Substitutions in a minibinder against a Tannerella HEPN domain-containing protein

The target was a HEPN domain-containing protein from Tannerella.

Target sequence: MKTKAIGNLEAAETLINKQEEKYYTASIHHAYYAVFQYMKYVLAHTDMQPLSYEEQTEKSSGKGSHKYLINQIKQRINNLNEEAAQDFVQAVRELKEARVDADYRIRQFTQEESLACKRQAEELITKLIMYFEDL

Starting binder sequence: SLRRQLRSIRRRFLRAMRRRSLKRRLANARGDGDDARAAATAAELAAVGEGPTESEVQEEYDRLMRSQ

Predicted complex (target, then binder):
Amino acid sequence: MKTKAIGNLEAAETLINKQEEKYYTASIHHAYYAVFQYMKYVLAHTDMQPLSYEEQTEKSSGKGSHKYLINQIKQRINNLNEEAAQDFVQAVRELKEARVDADYRIRQFTQEESLACKRQAEELITKLIMYFEDL
Amino acid sequence: SLRRQLRSIRRRFLRAMRRRSLKRRLANARGDGDDARAAATAAELAAVGEGPTESEVQEEYDRLMRSQ
């Protein structure tokens, strides 16, 4: 899962570097899924109440699978610091909404917007590394 | 070693996170007019001490990883 997340972050950068509007929108999809897949990796490998990939699939079946996993990450970060958990989840939800816009709505994304989403994804992944020891 | 550097970075990141949380709690206590809570929170903040922000520690992490 970690390798897939890193690959998505690299894909987002590659797409933005093409400097065309059609690629900016696509990059946002990859930026979000980099964070999402890194959250799945962290949940499966953390000592802080691990949630295996199989359990993630079983417990997130049906509607709201992204919401389920975001809440599971929130619970674990909350053990360290409640304010950090709230800030992290807010940022993930904002990036998720940008991905929904990019995938399903008639909207053009600027280079600045796509860069902001990629930088946010990078920041969130770094935070996951800091919050979850021994990954 | 890299492992020692990463542990140091993580420790300072968590300390920066606690410092930010205490600053927010101190502002809230002062806004509520709760002098006892403000004094206790200010003492905790002083005990943590000065240091880099979370963002500054994230930049250190990024520089270290680029050098690998």
């Amino acid at each position: 899962m970690k390798t897939k997340a890193i690959g998505n972050l690299e894909a987002a950068e590659t797409l933005i570097n093409k400097q065309e509007e059609k690629y900016y929108t696509a990059s946002i999809h990859h930026a979000y899924y980099a964070v999402f897949q890194y959250m799945k990796y962290v949940l499966a490998h953390t000592d802080m109440q691990p949630l295996s990939y199989e359990e993630q699939t079983e417990k997130s079946s049906g509607k709201g699978s992204h919401k389920y996993l975001i809440n599971q990450i929130k619970q674990r970060i909350n053990n360290l610091n409640e304010e950090a958990a709230q800030d992290f989840v807010q940022a993930v939800r904002e990036l998720k909404e940008a991905r929904v816009d990019a995938d399903y709505r008639i909207r053009q994304f600027t280079q600045e917007e796509s860069l902001a989403c990629k930088r946010q994804a990078e920041e969130l992944i770094t935070k996951l590394i800091m919050y979850f020891e021994d990954l | 070693s890299l492992r020692r550097q990463l542990r140091s970075i993580r420790r300072r990141f968590l300390r920066a996170m606690r410092r930010r949380s205490l600053k927010r709690r101190l502002a809230n206590a002062r806004g509520d007019g709760d002098d006892a809570r403000a004094a206790a929170t200010a003492a905790e903040l002083a005990a943590v001490g000065e240091g880099p922000t979370e963002s500054e520690v994230q930049e250190e992490y990024d520089r270290l990883m680029r050098s690998q």

All structures, and all gains, losses or ties in binding, were computed rather than measured.

Design 1 carried Q58I, in helix 3 of the binder, and ranked far better than the starting sequence. Q58 had rested against target T126, whereas I58 lay against both T126 and K127. A branched hydrocarbon probably suited the threonine methyl group and the aliphatic stem of the lysine better than a polar amide did. Although binder M17 lost its contact with target A84, this design became the baseline.

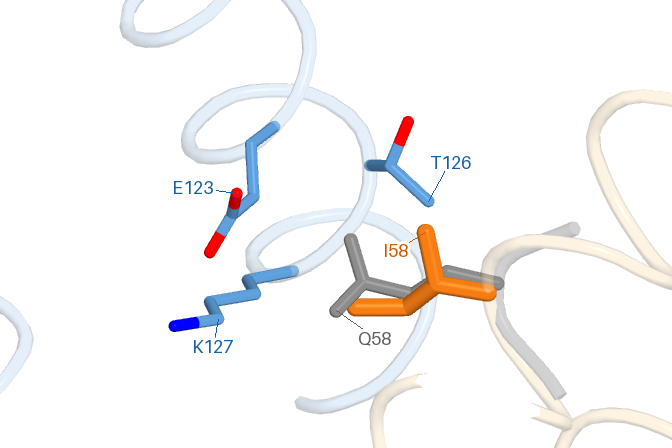
Q58I is shown with the old side chain in gray, the new one in orange, and target E123, T126 and K127 in blue. Each close-up shows one of several predicted models, with close polar atoms joined by dashes; only those that persist from model to model count as bonds in the text.

In design 2, Y61M was predicted to be severely damaging. Y61, also in helix 3, had spanned target T126, I129 and M130, but methionine no longer reached I129. Binder D62 gained a hydrogen bond to target T126, and binder S21 lost one to target N81. The broad ring apparently covered this largely nonpolar patch better than a flexible chain could, and Y61 was retained.

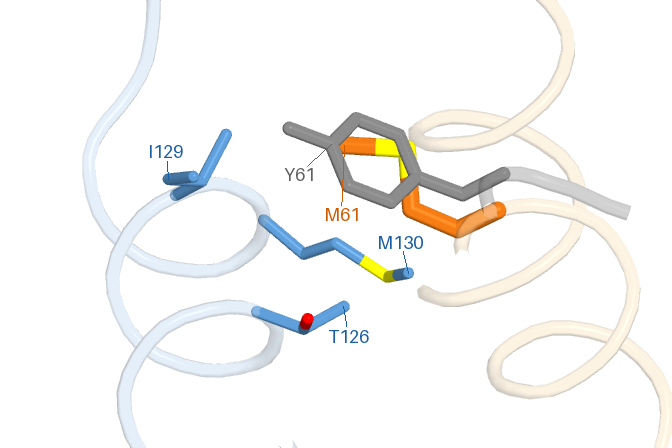
Y61M is shown beside target T126, I129 and M130.

Design 3 introduced F13M in helix 1 and scored below the baseline. Phenylalanine had contacted target M130 and Y131, while methionine touched only M130. The loss of packing between two aromatic rings was a likely cause, and a new backbone hydrogen bond between binder M17 and target N81 did not make up for it.

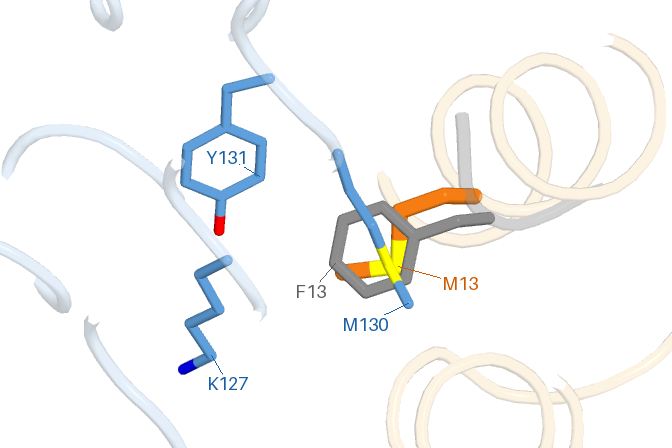
F13M is shown with target K127, M130 and Y131.

Computed binding went down with I9L/F13Y/V48E in design 4. Binder I9 had sat against target M130, which L9 only grazed. Y13 preserved the contacts of phenylalanine with target M130 and Y131, and position 48, in helix 2, made no lasting target contact in either form. Looser packing at position 9 or the added hydroxyl at position 13 may have contributed, but the effects could not be separated.

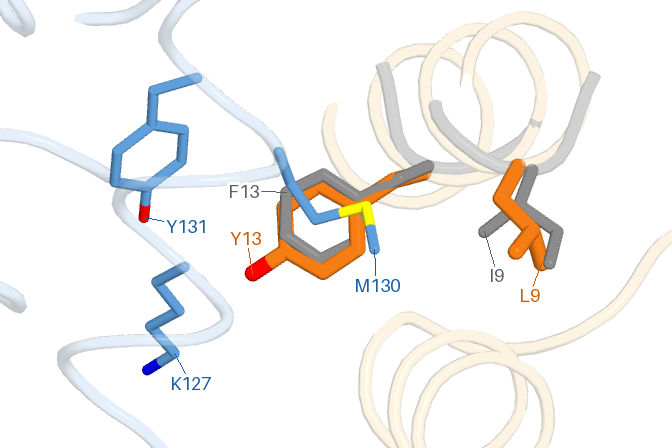
F13Y and I9L are shown near target K127, M130 and Y131.

R10K, in design 5, was predicted to be tolerated, with essentially no change in rank. R10 in helix 1 had hydrogen-bonded to the backbone of target M130 and Y131, leaned on M130 and E133, and formed a salt bridge with E133. Lysine instead lay against target M130 and L135 and bonded to the E133 backbone. Binder R7 and M17 gained hydrogen bonds with target L135 and N81, respectively, while binder S21 lost its bond to N81. These exchanges seemed to balance, and R10 was kept.

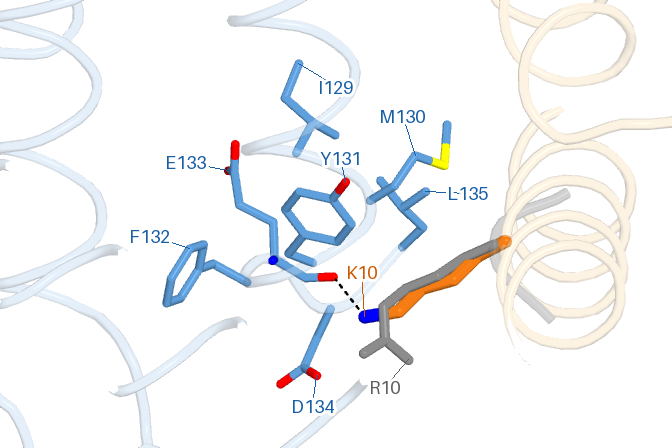
R10K is shown along the target segment from I129 to L135.

Design 6, with M17E, outperformed the baseline in silico. M17 in helix 1 had nestled against target L80, N81 and Y131. Glutamate stayed against Y131, added a hydrogen bond to it, and made a backbone hydrogen bond with N81. Binder F13 also gained contact with target K127, binder L14 met target Y131, and binder R24 formed a salt bridge with target D87. The benefit may have come from the new polar bonds, closer seating of the helix, or both. The baseline became M17E/Q58I.

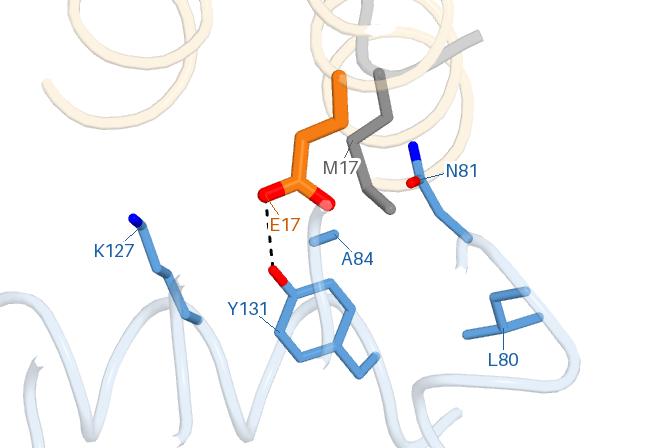
M17E is shown among target L80, N81, A84, K127 and Y131.

Design 7 combined F13W/E17N/Y61N and ranked far worse. The binder could not be placed reliably on the target, so no new contacts could be assigned. The substitutions had replaced both aromatic residues touching target M130, along with the glutamate bonded to target Y131. Disruption on both helices at once was a plausible explanation, although no single substitution could be blamed.

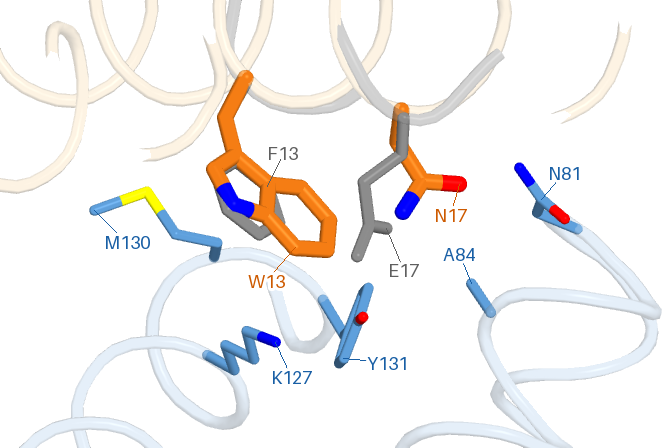
F13W and E17N are overlaid on the earlier design's pose, with target N81, A84, K127, M130 and Y131.

Design 8 applied R10K to the M17E/Q58I baseline and ranked level with it. As before, lysine gave up the salt bridge with target E133 and the bonds to the M130 and Y131 backbone, contacting M130, L135 and the E133 backbone instead. Binder L6 also reached target L135. Either long, basic side chain appeared to serve here, and the substitution was not adopted.

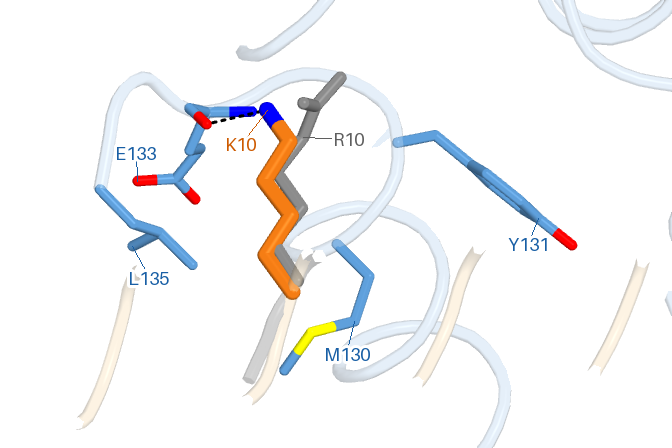
R10K is shown with target M130, Y131, E133 and L135.

With F13L, design 9 underperformed in silico. F13 had touched target K127, M130 and Y131, of which leucine retained only M130, although binder I58 gained contact with target E123. Leucine thus resembled methionine at this position, suggesting that hydrophobicity was insufficient without the reach and flat face of the ring.

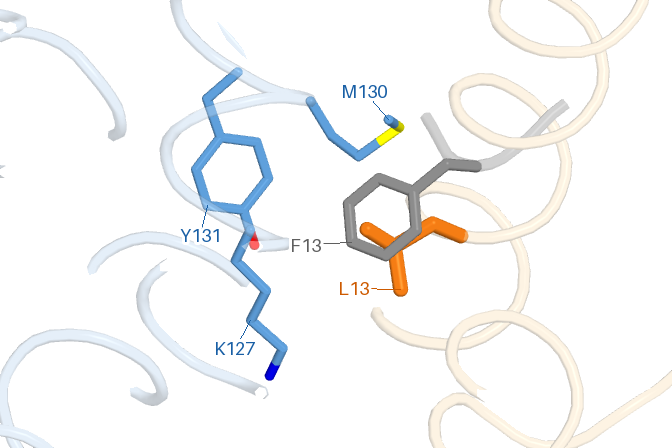
F13L is shown beside target K127, M130 and Y131.

R24M left computed binding about the same in design 10. The salt bridge from R24, in helix 1, to target D87 gave way to packing between methionine and target E83. The new contact may have offset the loss, or the ion pair may have contributed little. The baseline kept R24.

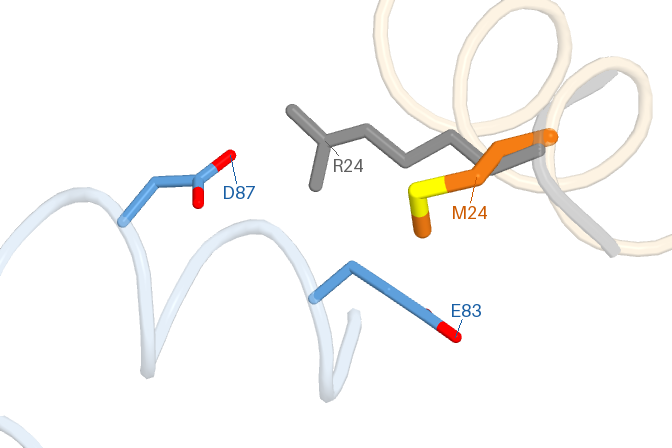
R24M is shown next to target E83 and D87.

Design 11 carried R24Q and scored on a par with the baseline. Glutamine lost the salt bridge to target D87 and formed no persistent contact in its place. This supported the view that the bridge was dispensable, as ion pairs exposed to water often are. The substitution was not carried forward.

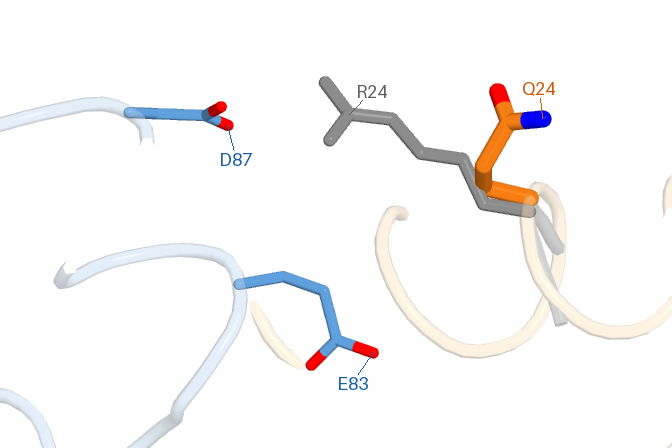
R24Q is shown with target E83 and D87.

Computed binding fell sharply for F13H/L14K/R24M, design 12. No dependable model of the complex emerged. In the baseline, binder F13 and L14 had both rested on target Y131, and binder R24 had paired with target D87. Because R24M alone had been neutral, the likelier cause was the more polar character of positions 13 and 14, though their separate roles remained unresolved.

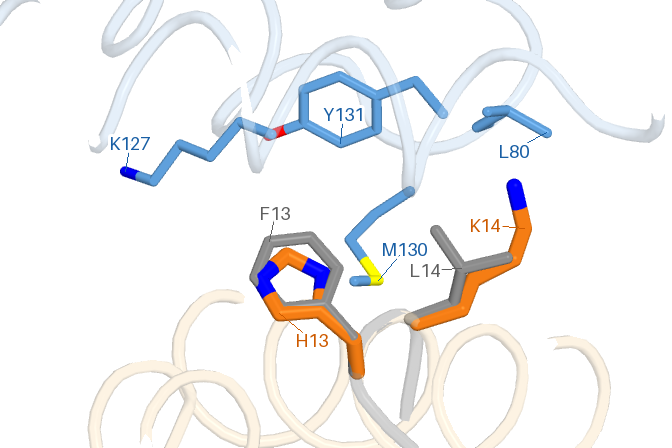
F13H and L14K are overlaid on the earlier design's pose, with target L80, K127, M130 and Y131.

Design 13, R10K/L14K/R18Y, scored far below the baseline. K10 and L6 of the binder made the contacts seen in design 8, and Y18, like R18, only brushed target N81. K14 lost the packing of leucine against target Y131, and binder E17 lost its backbone hydrogen bond with N81. Since R10K alone had been tolerated, placing a charge at the hydrophobic position 14 was the leading explanation, but an effect of R18Y was not excluded.

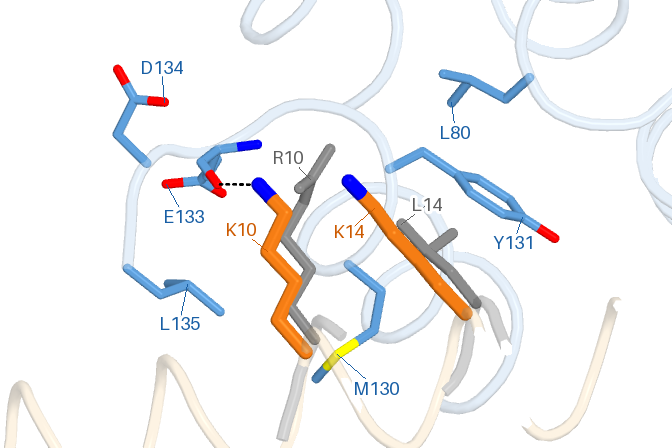
R10K and L14K are shown with target L80, M130, Y131 and E133 to L135.

In design 14, I9L/F13Y/S21R ranked worse than the baseline. L9 scarcely reached target M130, and Y13 kept M130 and Y131 but lost K127. R21 stayed against target E83 and exchanged the serine's hydrogen bond to N81 for a salt bridge with D87. Binder R20 and R24 lost their own bridges to D87, and binder E17 its backbone bond with N81. New salt bridges joined binder R3, E17 and R18 to target D47, K127 and E83, respectively. The added ion pairs apparently could not offset the losses, which included poorer nonpolar packing.

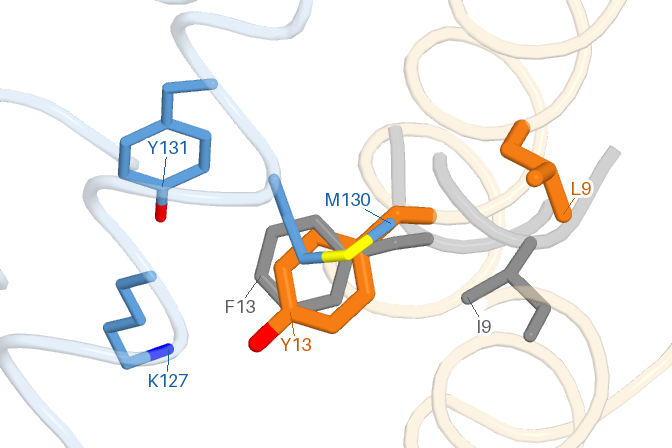
F13Y and I9L are shown with target K127, M130 and Y131.

R10Q/L14V/R18E was predicted to be damaging in design 15. Q10 still touched target M130 but traded the arginine's polar contacts, including the E133 salt bridge, for a hydrogen bond to the I129 backbone. V14 left target Y131 and only skimmed L80. E18 gained a hydrogen bond to target N81 as binder E17 lost its backbone bond there. Binder Y61 also parted from target T126, and binder R20 approached the like-charged target K127. Any of these losses, or the repulsion, could have contributed.

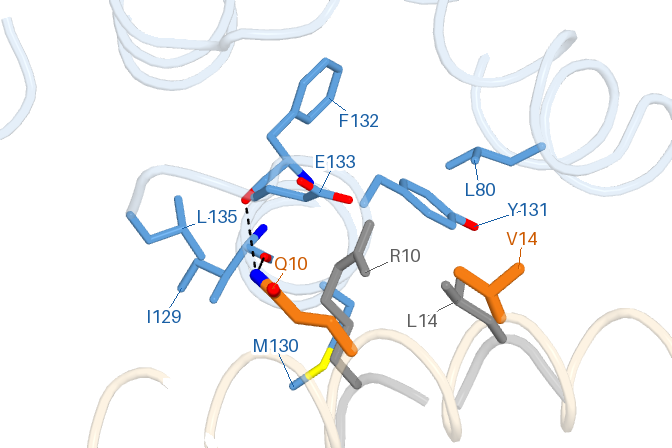
R10Q and L14V are shown with target L80, I129 to E133, and L135.

Design 16 carried F13Y alone and underperformed the baseline in silico. Tyrosine contacted target M130 but no longer K127 or Y131. Binder E17 gained contact with target A84 and lost its backbone bond with N81, while binder R20 and Y61 separated from target D87 and T126, respectively. The hydroxyl seemed to be poorly accommodated, which could also have contributed to designs 4 and 14, although the ring had still reached Y131 in those.

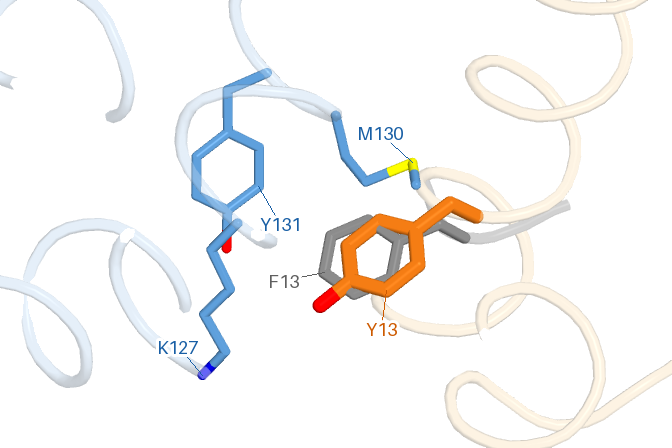
F13Y is shown beside target K127, M130 and Y131.

For I9V, design 17, computed binding was essentially unchanged. Valine lay against target M130 just as isoleucine had. Both residues branch at the beta carbon, unlike the leucine that had largely lost this contact, so shape may have mattered more than size. I9 remained in the baseline.

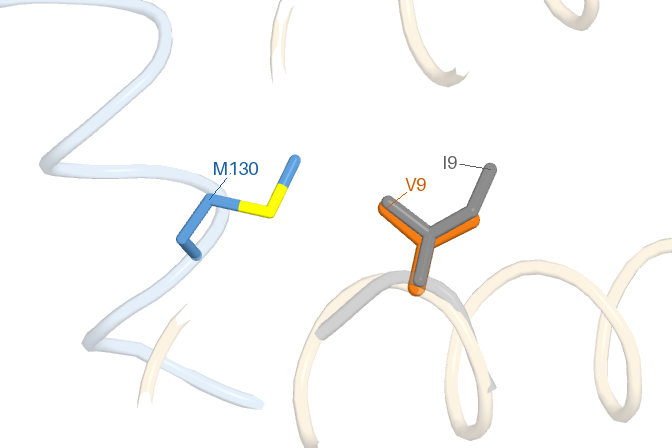
I9V is shown next to target M130.

Design 18 introduced R18Q, which was predicted to be tolerated but brought no gain. Arginine and glutamine each made only glancing contact with target N81, consistent with a peripheral position whose charge was not needed. The baseline was unchanged.

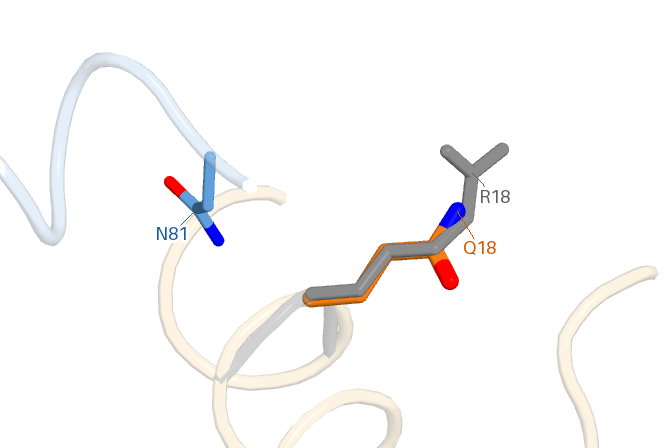
R18Q is shown near target N81.

E17V/R20K/D62L, design 19, was predicted to be advantageous. V17 rested against target N81, giving up the glutamate's hydrogen bonds and its contact with Y131. K20 preserved the salt bridge to target D87, and L62, like D62, hardly touched target T126. In helix 3, binder E54 gained a salt bridge with target K127, and binder I58 extended its packing to target E123. The contacts at the substituted positions did not explain the gain, which may have reflected better seating of helix 3. All three substitutions were carried forward, with none credited individually.

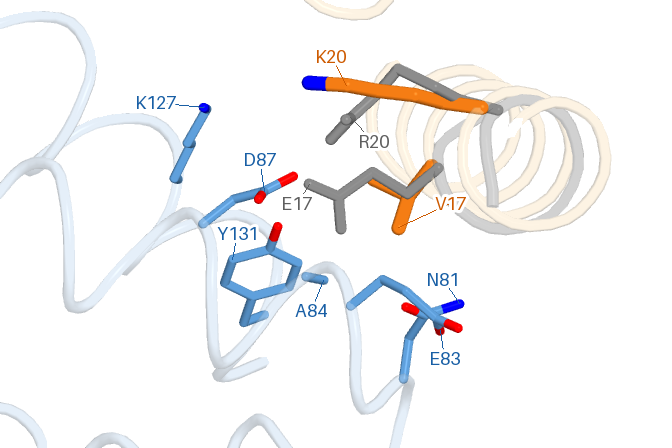
E17V and R20K are shown with target N81, E83, A84, D87, K127 and Y131.

Design 19 was the best overall, differing from the start by M17V/R20K/Q58I/D62L. It ranked far better than the starting binder, and its interface was predicted with confidence.

Final binder sequence: SLRRQLRSIRRRFLRAVRRKSLKRRLANARGDGDDARAAATAAELAAVGEGPTESEVIEEYLRLMRSQ

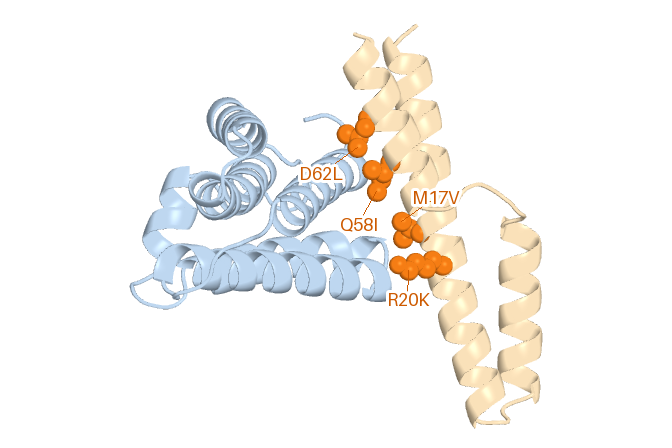
The whole final complex is shown with the target in pale blue, the binder in pale orange, and side chains that differ from the start as orange spheres.

Taken together, the predictions favored a binder that covered target T126, K127, I129, M130 and Y131 with closely fitted hydrophobic side chains from helices 1 and 3. The clearest preferences were for isoleucine over glutamine at binder position 58, tyrosine over methionine at 61, and phenylalanine over methionine, leucine or tyrosine at 13. Leucine at 14 and a beta-branched residue at 9 also appeared favorable, although the evidence against the alternatives came from combined substitutions.

Around this core, the predictions accepted arginine or lysine at binder position 10, near target E133, and both formed a salt bridge from position 20 to target D87. Position 17 showed no single chemical requirement, since glutamate alone and valine in combination each occurred in an improved design. Positions 18 and 24 could each lose their charge at little computed cost. The changes to avoid, by these predictions, were removing the ring at 13 or 61, adding a hydroxyl at 13 and, probably, placing a charge at 14 or trading core packing for peripheral salt bridges.